Engineer: The target is a bacterial HigA-family antidote protein from an addiction module, possibly just one domain of it. The binder is a nanobody, numbered sequentially along its chain.

Target sequence: MIHEPLHPGEIIKELCINATGLTVTQVAKKLGVDRTTFSRLINGHAGISPEMAVRLSIALETPAAMWMNLQRDFDLYKAEKRRKKLRVEKITQAAA

Starting nanobody: QVQLVESGGGLVQAGGSLRLSCAASGFIFGLGSVRWYRQAPGKEREWVAAILTNTGSTYYADSVKGRFTISRDNAKNTVYLQMNSLKPEDTAVYYCNVVKLISYRRLEYYWGQGTQVTVSA

What does the site look like?

Analyst: The target offers helical residues, including Ile11, Glu14, Leu15, Ala19 and Met66, and loops around Leu6 and Glu61. Every structure and change in binding here is computed, not measured. Each candidate is built on, and compared with, the best design so far, called the reference.

Engineer: Does p.Leu52Met+p.Arg105Gly reduce the binder's hold?

Analyst: No, the predicted hold is firmer, making this the reference. In CDR2, Met52 only grazes the target, as leucine did. In CDR3, Gly105 loses arginine's hydrogen bond to the target's His3 but keeps the backbone pairing with Leu6. Binder Leu101 replaces Tyr104 against the target's Met66 and Leu70. The loop may settle better, though neither mutation is isolated.

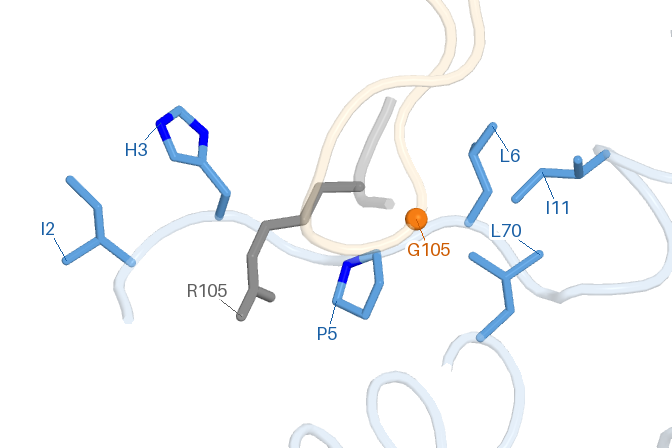
Binder p.Arg105Gly, with the old side chain gray, the new orange, and target residues including His3 and Leu6 blue. These views use one predicted model apiece and draw its polar contacts as dashes; the discussion ignores those that don't recur across predictions.

Engineer: Summarise the binding consequence of p.Leu107Gln.

Analyst: Greatly reduced binding is predicted. This CDR3 position still lies against the target's Leu6, Ile11 and Glu14, while binder Leu101 loses the target's Leu70. A polar amide probably suits this largely greasy patch poorly.

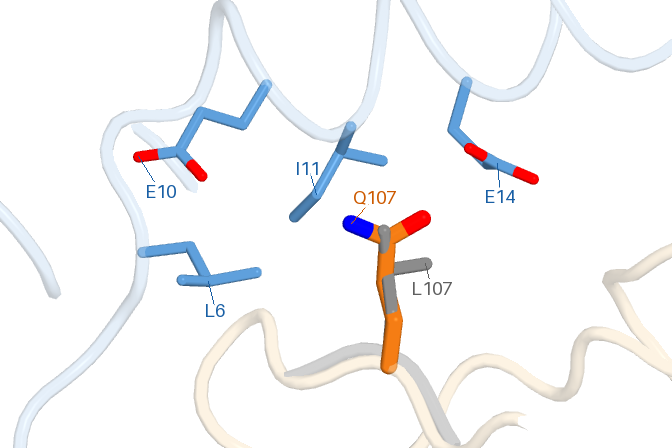
Binder p.Leu107Gln with target Leu6, Ile11 and Glu14.

Engineer: Should p.Tyr109His be considered a gain-of-binding variant?

Analyst: No, predicted binding is about neutral, so the reference stays. In CDR3, histidine gives up tyrosine's hydrogen bond and packing with the target's Glu14. Binder Arg35 gains a bond to that glutamate's backbone, perhaps compensating.

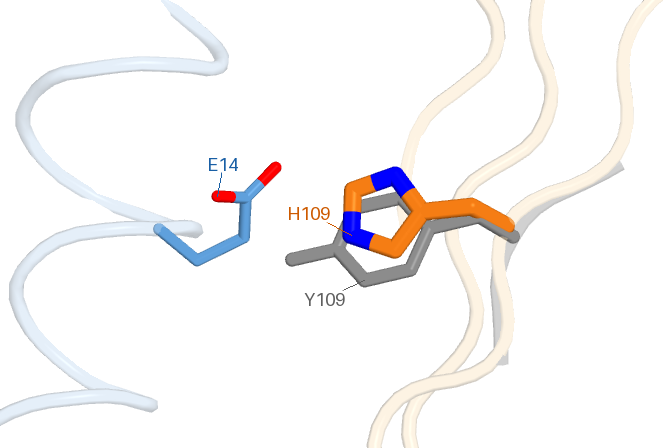
Binder p.Tyr109His with target Glu14.

Engineer: Is p.Val34Ile a stronger binder than the reference, or a weaker one?

Analyst: Neither; it is modelled as roughly equivalent and is not kept. Neither side chain at this CDR1 position makes lasting contact with the target.

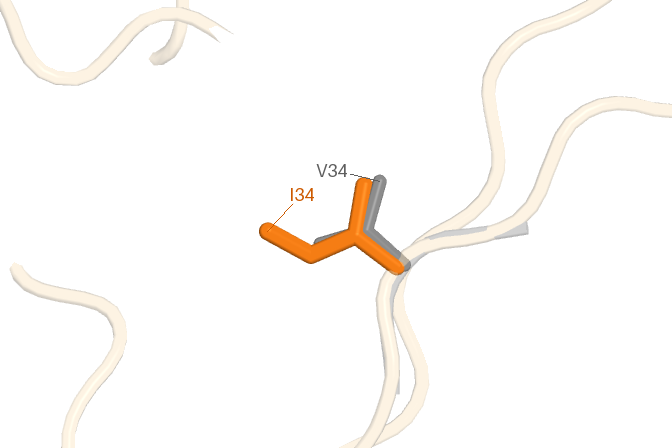
Binder p.Val34Ile, with no target residue near enough to draw.

Engineer: Does p.Ala50Val give the target a stronger partner?

Analyst: No, a weaker one is predicted. In CDR2, valine presses against the target's Ala19, which alanine only brushed. Other CDR2 contacts appear, but binder framework residue Trp47 loses the target's Gly21. The branched side chain may displace a close fit.

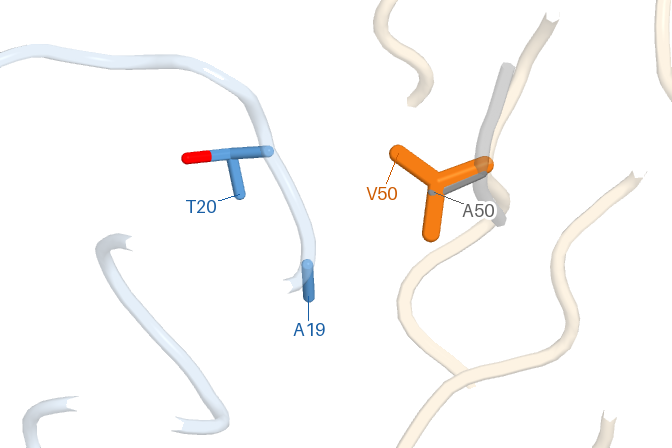
Binder p.Ala50Val with target Ala19 and Thr20.

Engineer: Does p.Ser103Glu+p.Gly105Arg+p.Tyr109His loosen the hold?

Analyst: Yes, the modelled hold is reduced. Within CDR3, position 103 stays clear of the target, Arg105 regains its bond to the target's His3, and His109 bonds to Glu14. Binder Leu101, however, leaves the target's Met66 and Leu70. That packing arrived in the candidate that introduced Gly105, so arginine is a suspect, though not isolated.

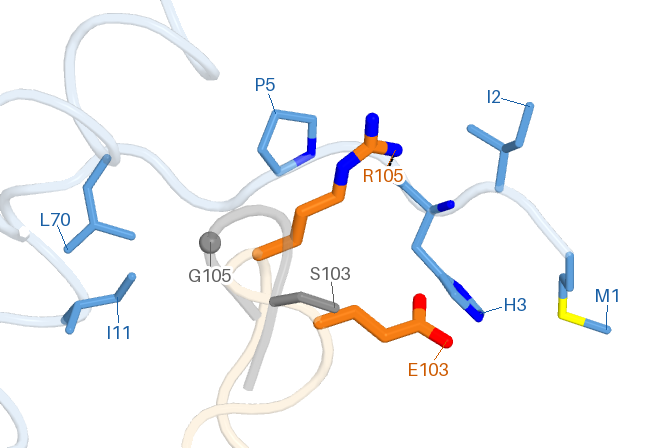
Binder p.Gly105Arg+p.Ser103Glu with target His3, Pro5 and Leu70.

Engineer: What is the binding consequence of p.Ile102Thr+p.Glu108Asp+p.Tyr109His?

Analyst: Enhanced binding is predicted, and this becomes the reference. CDR3 positions 102 and 108 have no stable target contact before or after, and His109 only skims the target's Glu14. Yet binder Tyr104 now meets the target's His3, while binder Arg106 bonds to the target's Glu4 backbone and rests on Leu6. Since His109 alone is neutral, the other mutations may help reshape the loop, separately or together.

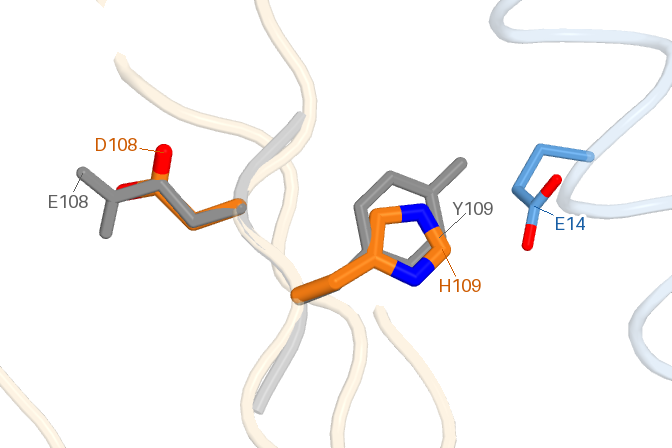
Binder p.Tyr109His+p.Glu108Asp with target Glu14.

Engineer: Does p.Ser33Ala count as a gain of binding?

Analyst: No, computed binding is essentially unchanged, and serine stays. Both small CDR1 side chains just brush the target's Ala19, so the hydroxyl seems dispensable.

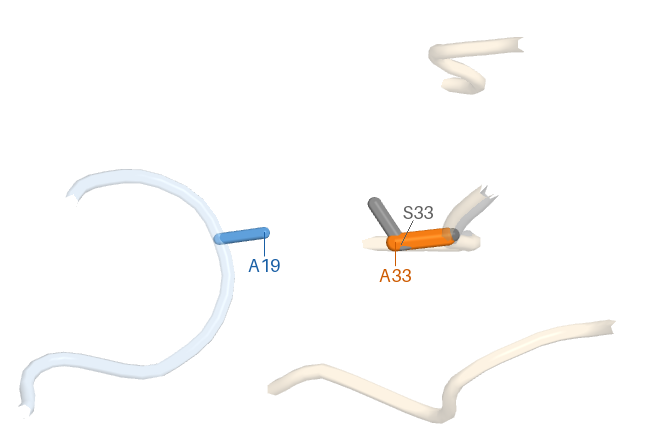
Binder p.Ser33Ala with target Ala19.

Engineer: Which describes p.Thr55Ser+p.Gly105Arg+p.His109Tyr, stronger or weaker?

Analyst: A weaker binder, by prediction. CDR2's Ser55 keeps threonine's contact with the target's Glu61, and Tyr109 recovers its bond to Glu14. Arg105 forms a salt bridge with the target's Asp73 but approaches its like-charged Arg72. Binder Leu101 loses the target's Met66, and binder Arg106 its packing on Leu6. Those losses may outweigh the polar gains.

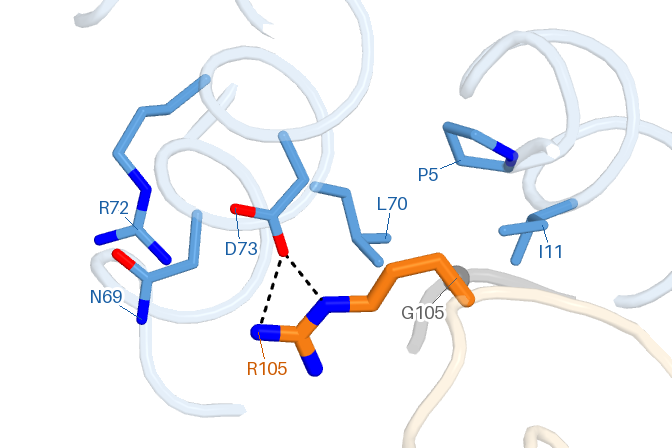
Binder p.Gly105Arg with target Leu70, Arg72 and Asp73.

Engineer: Would p.Leu31Val+p.Tyr59Gly+p.Tyr104Trp make a stronger partner?

Analyst: No, a weaker one is expected. In CDR1, Leu31 nestles among the target's Leu15, Thr62, Met66 and Trp67; the shorter valine reaches only Thr62. CDR2's Gly59 abandons the target's Thr20, while Trp104 still meets His3. Either loss of packing could be responsible.

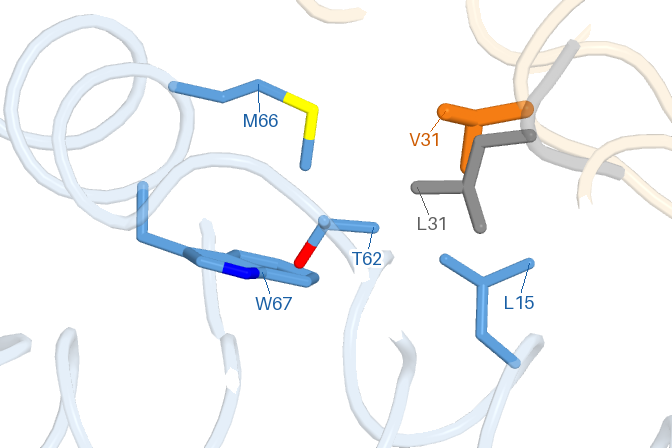
Binder p.Leu31Val with target Leu15, Thr62, Met66 and Trp67.

Engineer: Does p.Leu31Lys reduce the hold?

Analyst: Yes, the predicted hold is far weaker. Of leucine's partners on the target, lysine keeps only Met66, and binder Leu101 loses the target's Leu70. A charge is probably costly in this mostly nonpolar pocket.

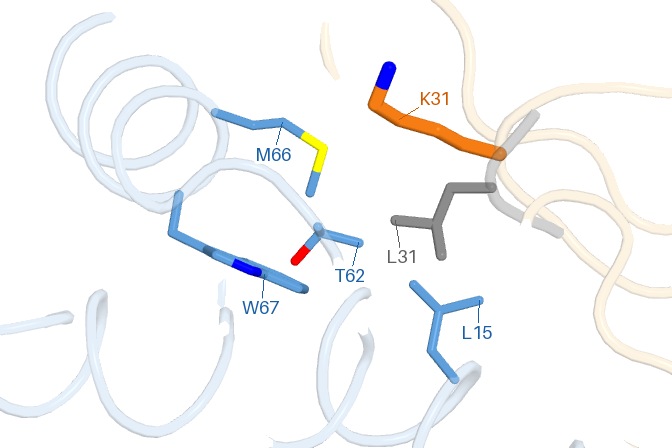
Binder p.Leu31Lys with target Leu15, Thr62, Met66 and Trp67.

Engineer: Summarise the effect of p.Tyr59Arg+p.Tyr104Phe.

Analyst: Sharply reduced binding is predicted. Arg59 retains contact with the target's Thr20, bonds to its backbone and reaches Leu22. Phe104, lacking tyrosine's hydroxyl, leaves the target's His3, and binder Arg106 lets go of the target's Glu4 and Leu6. A loosened CDR3 is plausible, but the mutations cannot be separated.

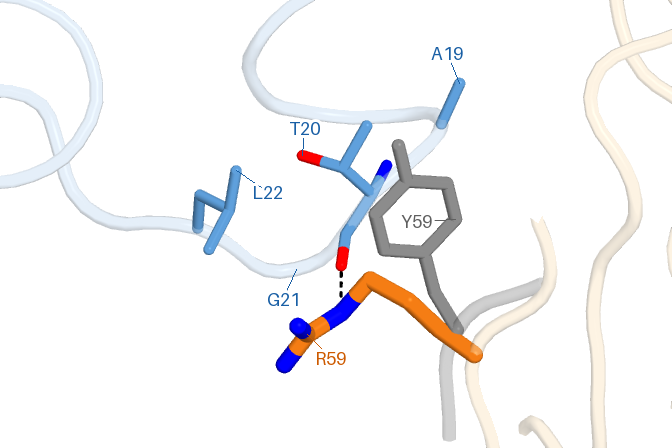
Binder p.Tyr59Arg with target Thr20 and Leu22.

Engineer: Is p.Tyr59Trp a gain-of-binding variant?

Analyst: No, it is about neutral in the predictions, so tyrosine stays. Either ring rests on the target's Thr20, suggesting that an aromatic face is sufficient.

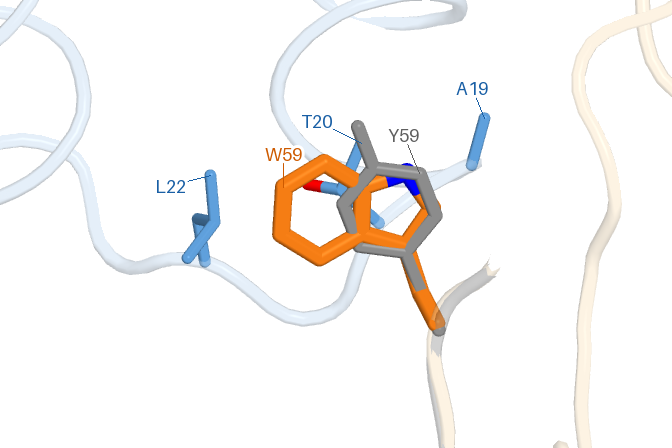
Binder p.Tyr59Trp with target Ala19, Thr20 and Leu22.

Engineer: Is p.Leu31Phe stronger or weaker than the reference?

Analyst: Neither; its computed binding is comparable, and leucine stays. Phenylalanine keeps leucine's contacts and adds the target's Leu60. The pocket apparently accepts more hydrophobic bulk without rewarding it.

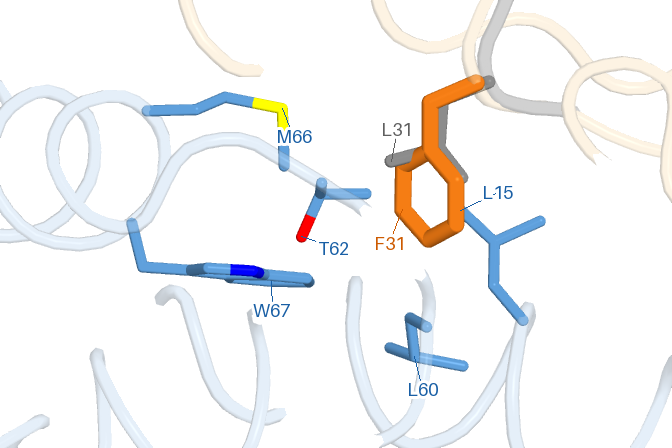
Binder p.Leu31Phe with target Leu15, Leu60, Met66 and Trp67.

Engineer: Does the target get a stronger partner with p.Ser33Met+p.Tyr104Phe+p.His109Arg?

Analyst: No, the model gives a weaker one. Met33 gains packing on the target's Leu15 and Ala19, and Arg109 a salt bridge with Glu14. But binder Leu31 loses the target's Met66, Phe104 leaves His3, and Arg106 again releases Glu4 and Leu6. The repeat casts suspicion on Phe104 without proving it responsible.

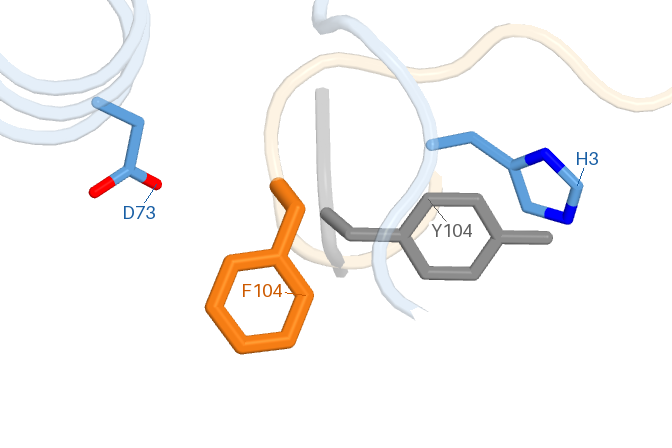
Binder p.Tyr104Phe with target His3 and Asp73.

Engineer: Does p.Lys100Leu weaken the hold?

Analyst: No, the predicted hold becomes firmer, and this is the new reference. Neither residue at this CDR3 position touches the target consistently. Binder Asn54 gains a bond to the target's Glu61 backbone, while binder Leu31 loses the target's Trp67. These contacts do not clearly explain the gain.

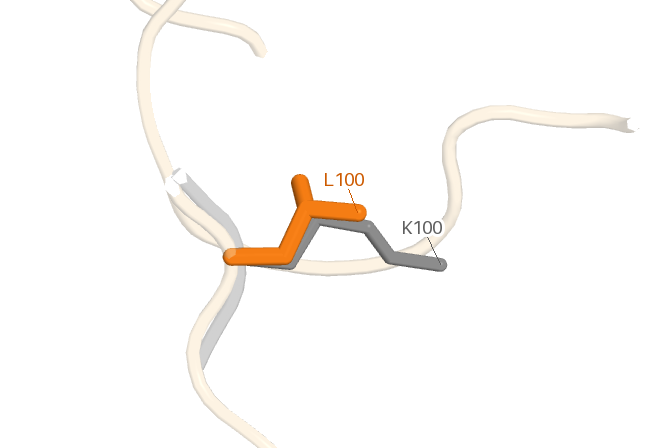
Binder p.Lys100Leu, with no target residue close enough to show.

Engineer: Which design is best overall?

Analyst: That last one, carrying p.Leu52Met+p.Lys100Leu+p.Ile102Thr+p.Arg105Gly+p.Glu108Asp+p.Tyr109His. It is predicted to bind far better than the start, with a confidently modelled interface.

Final nanobody: QVQLVESGGGLVQAGGSLRLSCAASGFIFGLGSVRWYRQAPGKEREWVAAIMTNTGSTYYADSVKGRFTISRDNAKNTVYLQMNSLKPEDTAVYYCNVVLLTSYGRLDHYWGQGTQVTVSA

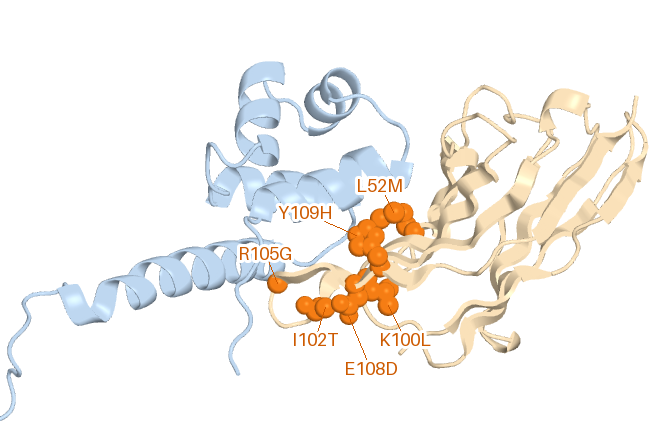
The final complex, target pale blue and binder pale orange, with side chains that differ from the start as orange spheres.

Engineer: What does this target want from a binder?

Analyst: The predictions favor hydrophobic anchors: leucine or phenylalanine at binder position 31 against the target's Leu15 and Met66, Leu107 against Leu6 and Ile11, and Leu101 against Ile11, Met66 and Leu70. Binder Tyr104, Gly105 and Arg106 line the target's N-terminal loop, and an aromatic at 59 covers its Thr20. Binder Arg35 pairs with the target's Glu14, and Asn54 bonds to the backbone of its Leu60 and Glu61, though neither is varied here.

The predictions disfavor charge at binder position 31, a polar amide at 107 and extra bulk at 50. Restoring Arg105 or introducing Phe104 looks risky, on evidence from combinations only. Added salt bridges do not rescue candidates that lose packing, whereas CDR3 positions with no direct contact can still matter.